# Mutations in a minibinder against a bacterial DUF721 domain-containing protein

Target sequence: MLTPPNRRKLERQRNALLGELQSIGNLMRGTIVETAVQCGRPGCRCTQGEKHRKVHLSVNLQGRTRNCYLGEARAAVVGPLLAEYARAWRLINDLTAVNFALLRGAHPGGAPRRGVPR

Starting binder sequence: GGHVTYYIKGPSAPARYEIYDLWEELMDAQDRGASPREILRLARRMERALERAADYIDLDDDGNREAYEFFRDIAEDAREFAEAALAQ

Predicted starting complex, target first:
């Protein structure tokens, strides 16, 4: 059961998180992946443990995985977009935790209070 | 960050080697800032190598399909970027 002071603390946390959410800017989902190829060619360095490695972006778009190469310029563009997505996701999870606590603090069978103005 | 290693299974060794070589060469060219014309040439070579290899790669194997589509995506992205740069 949630005391009035504890409920008010949660409501302040919720409102602060909603304020942060209003500041979210441009973002994207995606995964930066180090990709290696094992070529299997006799005498190649990769058969001696050294692999051909490059860094790529992997994105699921409408259920399909799409890939593109990341060079220095693209990494500079995509990094901030991925970071903003991570911040947005954290805010959503934090709001969920606060709202779940508020929900669990309410009586499951409680009737609305009569006479409270809208 | 994750790690993935691609390896195309089967008896298609020369076709695989060509795709892997072009993949590395294309990425290296992009890293060093090669001209859009050089990038386009490499990307088109890689696309043609993939088309030829499609007859020899068992694409019903999920691992082979995933690897094939990865290499195709990389070549296509590089080609489209280079074409846009040359159109300016």
């Amino acid at each position: 059961m949630l005391t009035p002071p504890n409920r008010r603390k949660l409501e302040r946390q919720r409102n602060a998180l909603l304020g942060e959410l209003q500041s979210i800017g441009n973002l994207m989902r995606g995964t930066i992946v180090e990709t290696a190829v094992q070529c299997g060619r006799p005498g190649c360095r990769c058969t001696q443990g050294e692999k051909h490695r490059k860094v790529h972006l992997s994105v699921n778009l409408q259920g399909r995985t799409r890939n593109c190469y990341l060079g220095e310029a693209r990494a500079a563009v995509v990094g901030p977009l991925l970071a903003e997505y991570a911040r947005a996701w954290r805010l959503i999870n934090d709001l969920t935790a606060v709202n779940f606590a508020l929900l669990r603090g309410a009586h499951p069978g409680g009737a609305p209070r009569r006479g409270v103005p809208r | 960050g994750g790690h993935v290693t691609y390896y195309i299974k089967g008896p298609s060794a020369p076709a695989r080697y060509e795709i892997y070589d072009l993949w590395e060469e294309l990425m290296d060219a992009q890293d060093r800032g090669a001209s859009p014309r050089e990038i386009l040439r490499l990307a088109r070579r890689m696309e043609r190598a993939l088309e030829r290899a499609a007859d020899y790669i068992d694409l019903d194997d999920d691992g082979n399909r995933e690897a094939y589509e990865f290499f195709r995506d990389i070549a296509e992205d590089a080609r489209e970027f280079a074409e846009a740069a040359l159109a300016q």

Every structure described here, and every gain, loss or tie in binding, was computed rather than measured.

## Isoleucine 74 to valine

Changing binder isoleucine 74 to valine preserved predicted binding. In helix 3, Ile74 had rested against the target's His56, Asn67, Cys68 and Tyr69, whereas the shorter valine only grazed the first two. That packing appeared dispensable, and the starting design was kept.

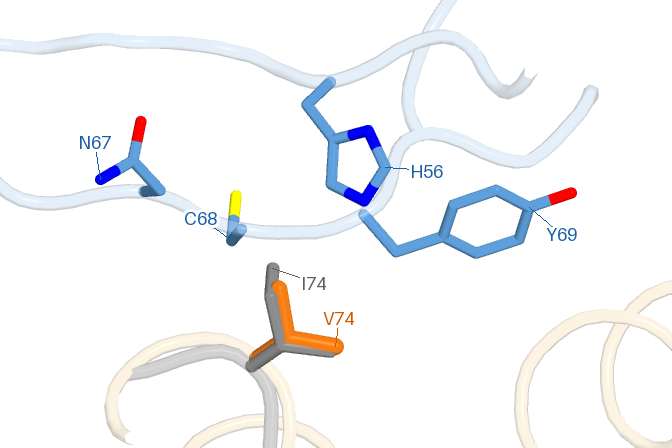
Isoleucine 74 to valine, with the old side chain gray, the new one orange, and target His56, Asn67, Cys68 and Tyr69 blue. Only one of the repeated predictions is pictured each time, with dashes for its possible hydrogen bonds; the discussion ignores those that don't recur across predictions.

## Glycine 2 to glutamine, tyrosine 17 to aspartate, glutamate 24 to methionine

In a word, the predicted effect of these mutations was neutral. Gln2 kept the backbone hydrogen bond to target Glu34. In helix 1, Asp17 still touched target Arg41 but lost Gly40, and Met24 lay against target His52 without glutamate's hydrogen bond. None was carried forward.

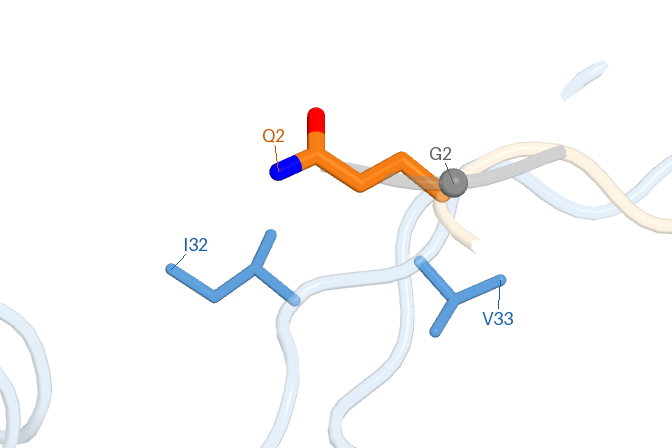
Glycine 2 to glutamine, beside target Ile32 and Val33.

## Tyrosine 20 to phenylalanine

Benchmarked against the best design so far, the tyrosine 20 to phenylalanine mutant ranked about equally for predicted binding. The helix 1 ring still met target Val37 and Cys39 and added Gln38, suggesting that the hydroxyl contributed little. Tyrosine stayed.

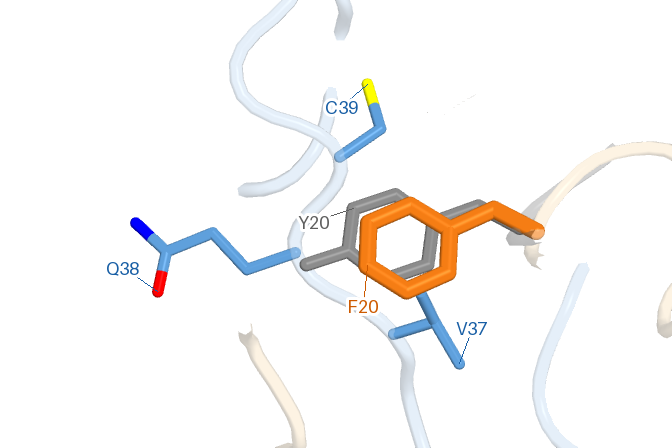
Tyrosine 20 to phenylalanine, with target Val37, Gln38 and Cys39.

## Phenylalanine 71 to methionine

Phenylalanine 71 to methionine was predicted to be probably indistinguishable from the best design so far. Both side chains reached from helix 3 to target Val37, so a flexible hydrophobic group apparently served as well as a ring. The mutation was not kept.

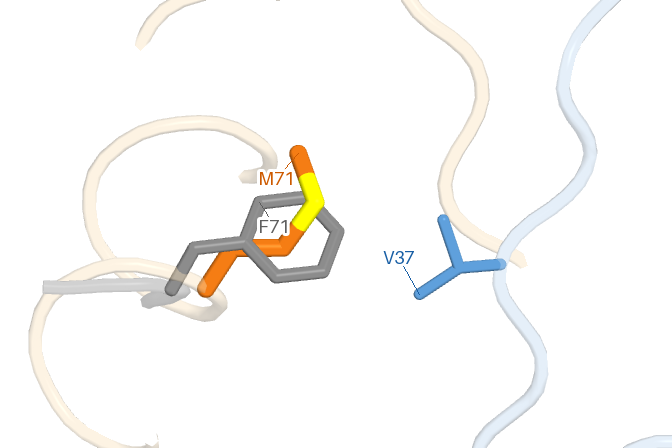
Phenylalanine 71 to methionine, with target Val37.

## Glycine 2 to lysine

Carrying glycine 2 to lysine, the binder formed a stronger predicted interaction than the best design so far. This loop residue, just before the binder's strand, had offered only a backbone hydrogen bond to target Glu34. Lysine kept it and added packing against target Thr31 and Val33, which glutamine had not done. Its long aliphatic stem may explain the gain, which came despite small contact losses at binder Val4 and Tyr17. Lys2 was carried forward.

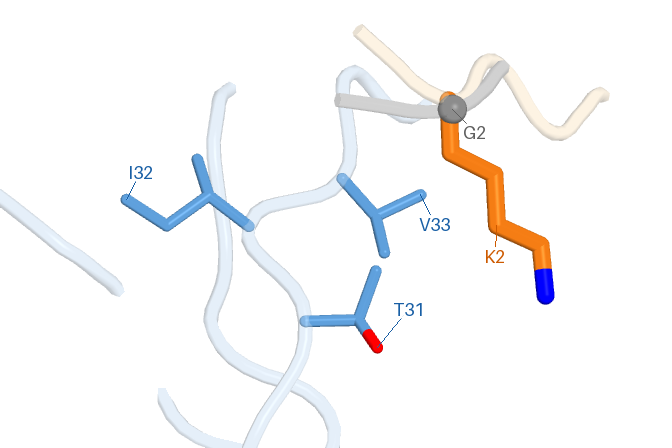
Glycine 2 to lysine, with target Thr31, Ile32 and Val33.

## Aspartate 77 to glutamine

The predicted interaction suffered badly with aspartate 77 to glutamine. In helix 3, Asp77 had touched target Cys68 and formed a salt bridge with target Arg74. The mutant could not be placed reliably on the target, plausibly because a neutral amide cannot replace that charge pairing. Aspartate stayed.

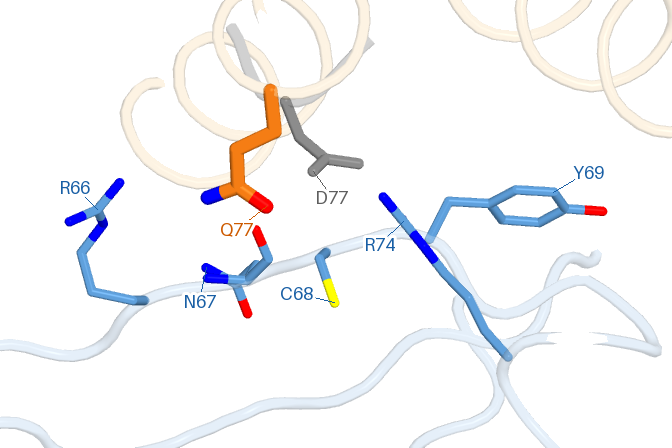
Aspartate 77 to glutamine, laid onto the earlier design's pose, with target Arg66, Asn67, Cys68, Tyr69 and Arg74.

## Aspartate 73 to glutamate

Changing aspartate 73 to glutamate greatly weakened predicted binding. Asp73, also in helix 3, had formed a salt bridge with target Arg66 and hydrogen bonds to the backbone and side chain of target Asn67. Glutamate yielded no trustworthy complex and was dropped. With charge unchanged, the extra methylene probably put the carboxylate out of position.

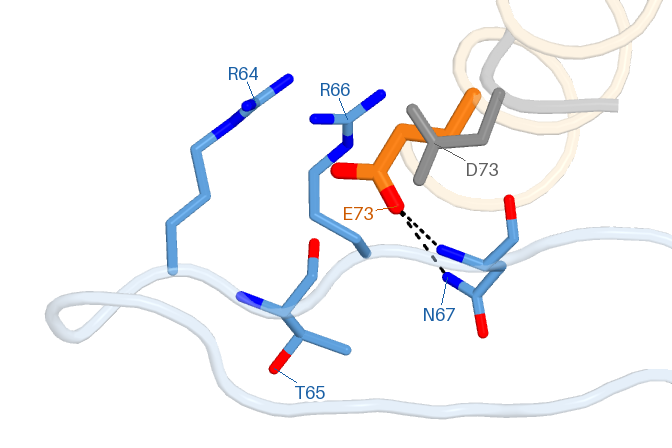
Aspartate 73 to glutamate, with target Arg64, Thr65, Arg66 and Asn67.

## Tyrosine 20 to alanine

Summed up in a word, the prediction for tyrosine 20 to alanine was better. Alanine gave up target Val37 but kept Cys39. Binder Arg16 now touched Cys39 and hydrogen-bonded to its backbone, while binder Gln30 gained a backbone hydrogen bond with target Tyr69, although three other binder residues stopped packing there. Removing the ring, which phenylalanine had retained, may have let helix 1 settle differently. Ala20 was carried forward.

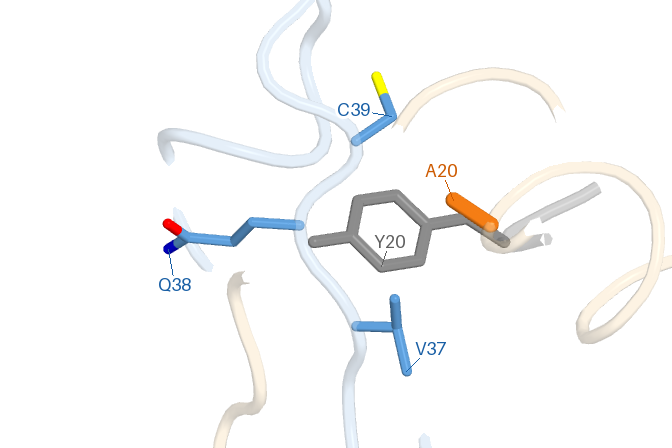
Tyrosine 20 to alanine, with target Val37, Gln38 and Cys39.

## Glutamine 30 to tyrosine, phenylalanine 71 to asparagine, aspartate 73 to serine

Set against the best design so far, this mutant ranked far lower for predicted binding. Tyr30 touched target Tyr69 without the backbone hydrogen bond, and polar Asn71 lost target Val37. Ser73 kept a hydrogen bond to target Asn67 but lost its backbone and the Arg66 salt bridge. New bridges from binder Asp77 and Glu80 to Arg66 apparently did not compensate. No single mutation could be blamed, and all were discarded.

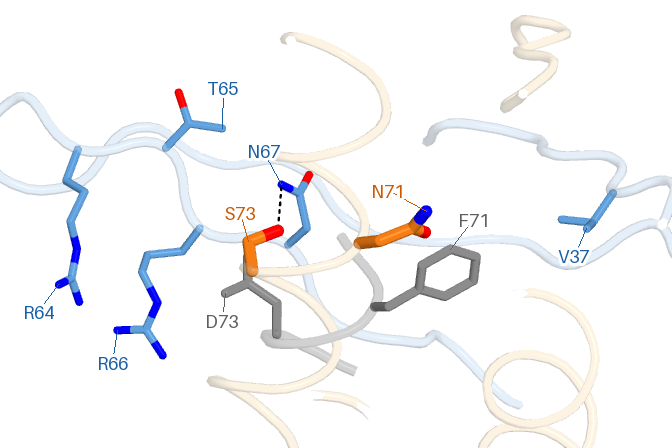
Aspartate 73 to serine and phenylalanine 71 to asparagine, with target Val37, Arg64, Thr65, Arg66 and Asn67.

## Glutamine 30 to arginine

Glutamine 30 to arginine was modelled as binding about as tightly as the best design so far. Near the end of helix 1, arginine still lay against target Tyr69, but lost the backbone hydrogen bond and brought a like charge near target Arg74. Binder Met27 regained Tyr69 while binder Arg16 lost target Cys39. The mutant was not kept.

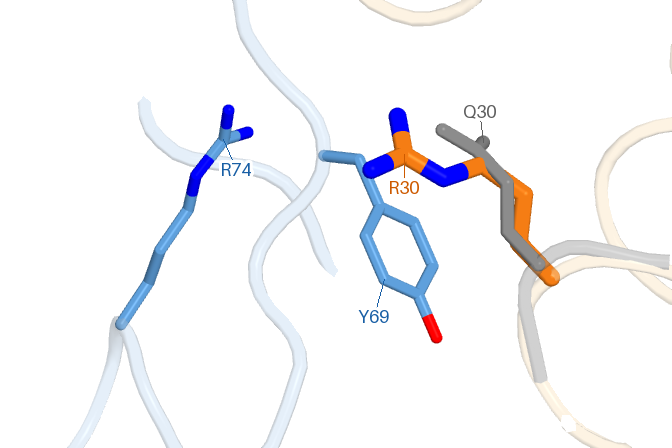
Glutamine 30 to arginine, with target Tyr69 and Arg74.

## Glutamine 30 to arginine, aspartate 55 to proline, phenylalanine 81 to tyrosine

With these mutations, the binder's predicted interaction was stronger than that of the best design so far. This time Arg30 kept both the packing and the backbone hydrogen bond with target Tyr69, and binder Met27 again joined it. Position 55, in helix 2, made no lasting target contact before or after, and either ring at 81, in helix 3, only brushed target Arg74. Arg30 alone had been neutral, and the contacts did not clearly explain the gain. All three were carried forward.

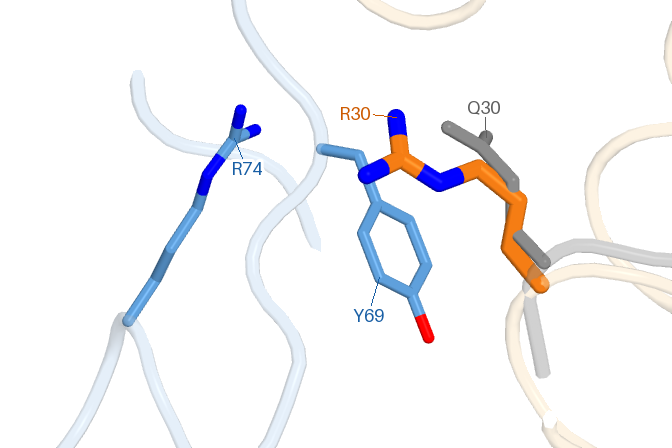
Glutamine 30 to arginine in the triple mutant, with target Tyr69 and Arg74.

## Arginine 30 to glutamate

The modelled interaction suffered with arginine 30 to glutamate, even though the like-charge pairing with target Arg74 disappeared. Glu30 still touched target Tyr69, but hydrogen bonds involving backbone atoms were lost between Tyr69 and binder positions 30, 31 and 77. Another acid beside binder Asp31 may have unsettled this network. Arginine stayed.

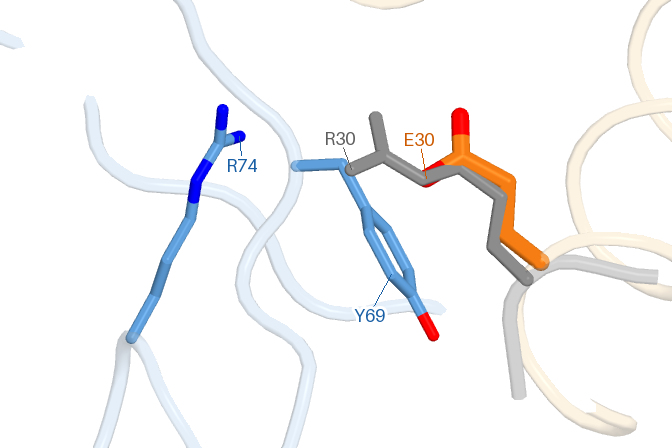
Arginine 30 to glutamate, with target Tyr69 and Arg74.

## Valine 4 to threonine

Changing valine 4 to threonine left predicted binding about the same. Similar in shape, threonine kept this strand position's packing on target Val33 and its backbone pairing with target Glu34 and Ala36. An added hydrogen bond with target Arg53 brought no evident benefit, and valine stayed.

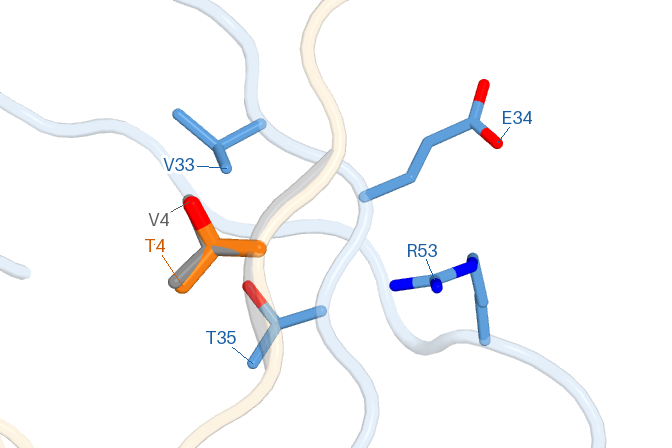
Valine 4 to threonine, with target Val33, Glu34, Thr35 and Arg53.

## Lysine 2 to arginine

The one-word prediction for lysine 2 to arginine was neutral. Arginine reproduced the contacts with target Thr31, Val33 and Glu34, suggesting that either long, basic side chain suited the site. Lysine stayed.

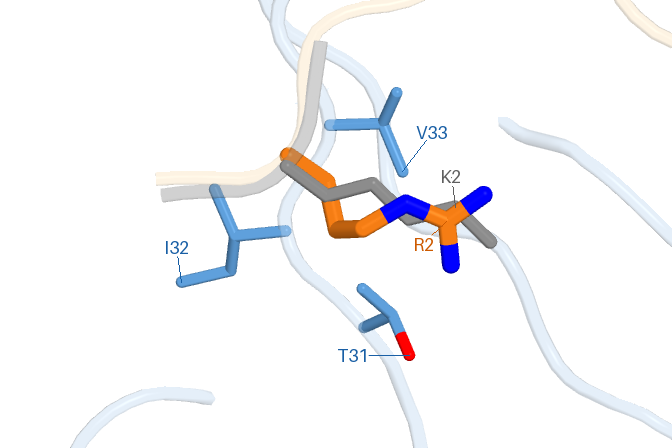
Lysine 2 to arginine, with target Thr31, Ile32 and Val33.

## Lysine 2 to leucine, arginine 30 to asparagine, isoleucine 74 to glycine

Compared with the best design so far, this mutant ranked far lower for predicted binding. Leu2 kept target Val33 but lost Thr31, Asn30 lost the backbone hydrogen bond with target Tyr69, and Gly74 no longer reached target Cys68. Binder Asp31, Asp73 and Asp77 also shed contacts. Glycine may have loosened helix 3, but the effects could not be separated. None was kept.

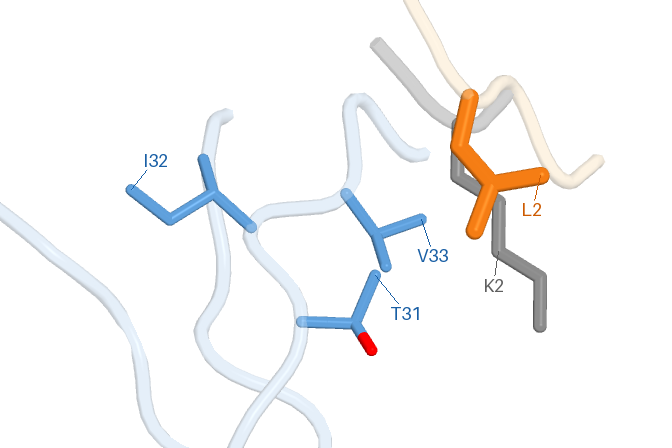
Lysine 2 to leucine, with target Thr31, Ile32 and Val33.

## Lysine 2 to glutamate, tyrosine 17 to asparagine, tyrosine 81 to lysine

This mutant was predicted to bind far more loosely than the best design so far, with no dependable placement on the target. Lys2 had covered target Thr31 and Val33, Tyr17 had lain along target Cys39, Gly40 and Arg41, and Tyr81 had skimmed target Arg74. Glu2 near target Glu34, or Lys81 near Arg74, could have been repelled, but neither was tested alone. All were discarded.

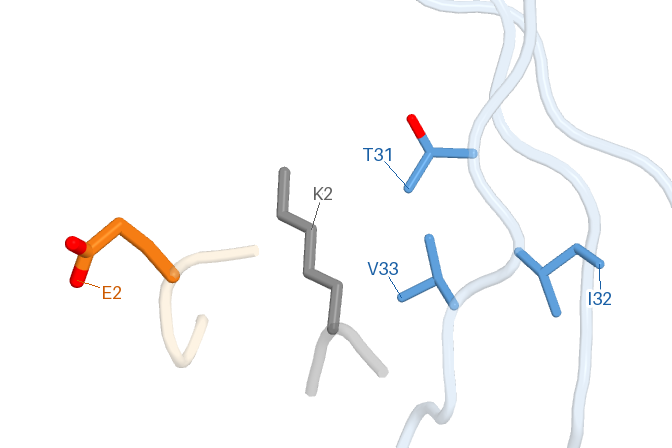
Lysine 2 to glutamate, laid onto the earlier design's pose, with target Thr31, Ile32 and Val33.

## The resulting design and the target's preferences

The best design overall carried Lys2, Ala20, Arg30, Pro55 and Tyr81. Its predicted binding was far better than the starting design's, with a confidently modelled interface.

Final binder sequence: GKHVTYYIKGPSAPARYEIADLWEELMDARDRGASPREILRLARRMERALERAAPYIDLDDDGNREAYEFFRDIAEDAREYAEAALAQ

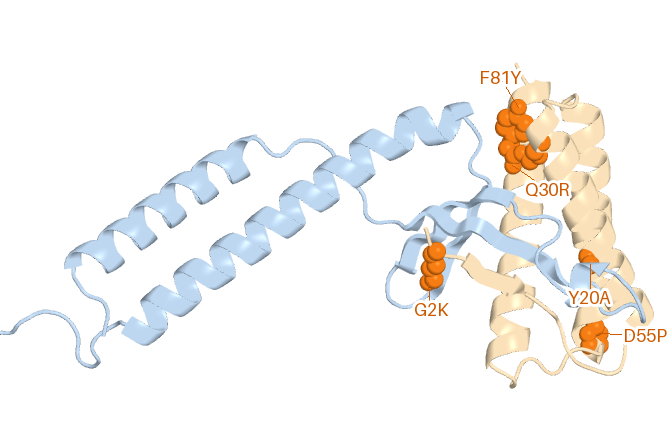
The final complex, with the target pale blue, the binder pale orange, and side chains that differ from the start as orange spheres.

The predictions favored a binder whose positions 2, 4 and 6 paired backbone to backbone with target Glu34, Ala36 and Gln38, with lysine or arginine at 2 covering target Thr31 and Val33. In helix 1, they preferred alanine to a ring at 20, and arginine to glutamate at 30 against target Tyr69. Binder Asp21, Asp28 and Asp31, never varied, formed salt bridges with target Arg41 and Lys54.

In helix 3, the predictions strongly favored aspartate at 73, facing target Arg66 and Asn67, and at 77, facing target Arg74. Hydrophobic positions were more forgiving, accepting methionine at 71 and valine at 74. The clearest changes to avoid were lengthening Asp73, replacing Asp77 with a neutral amide, and placing an acid at 30.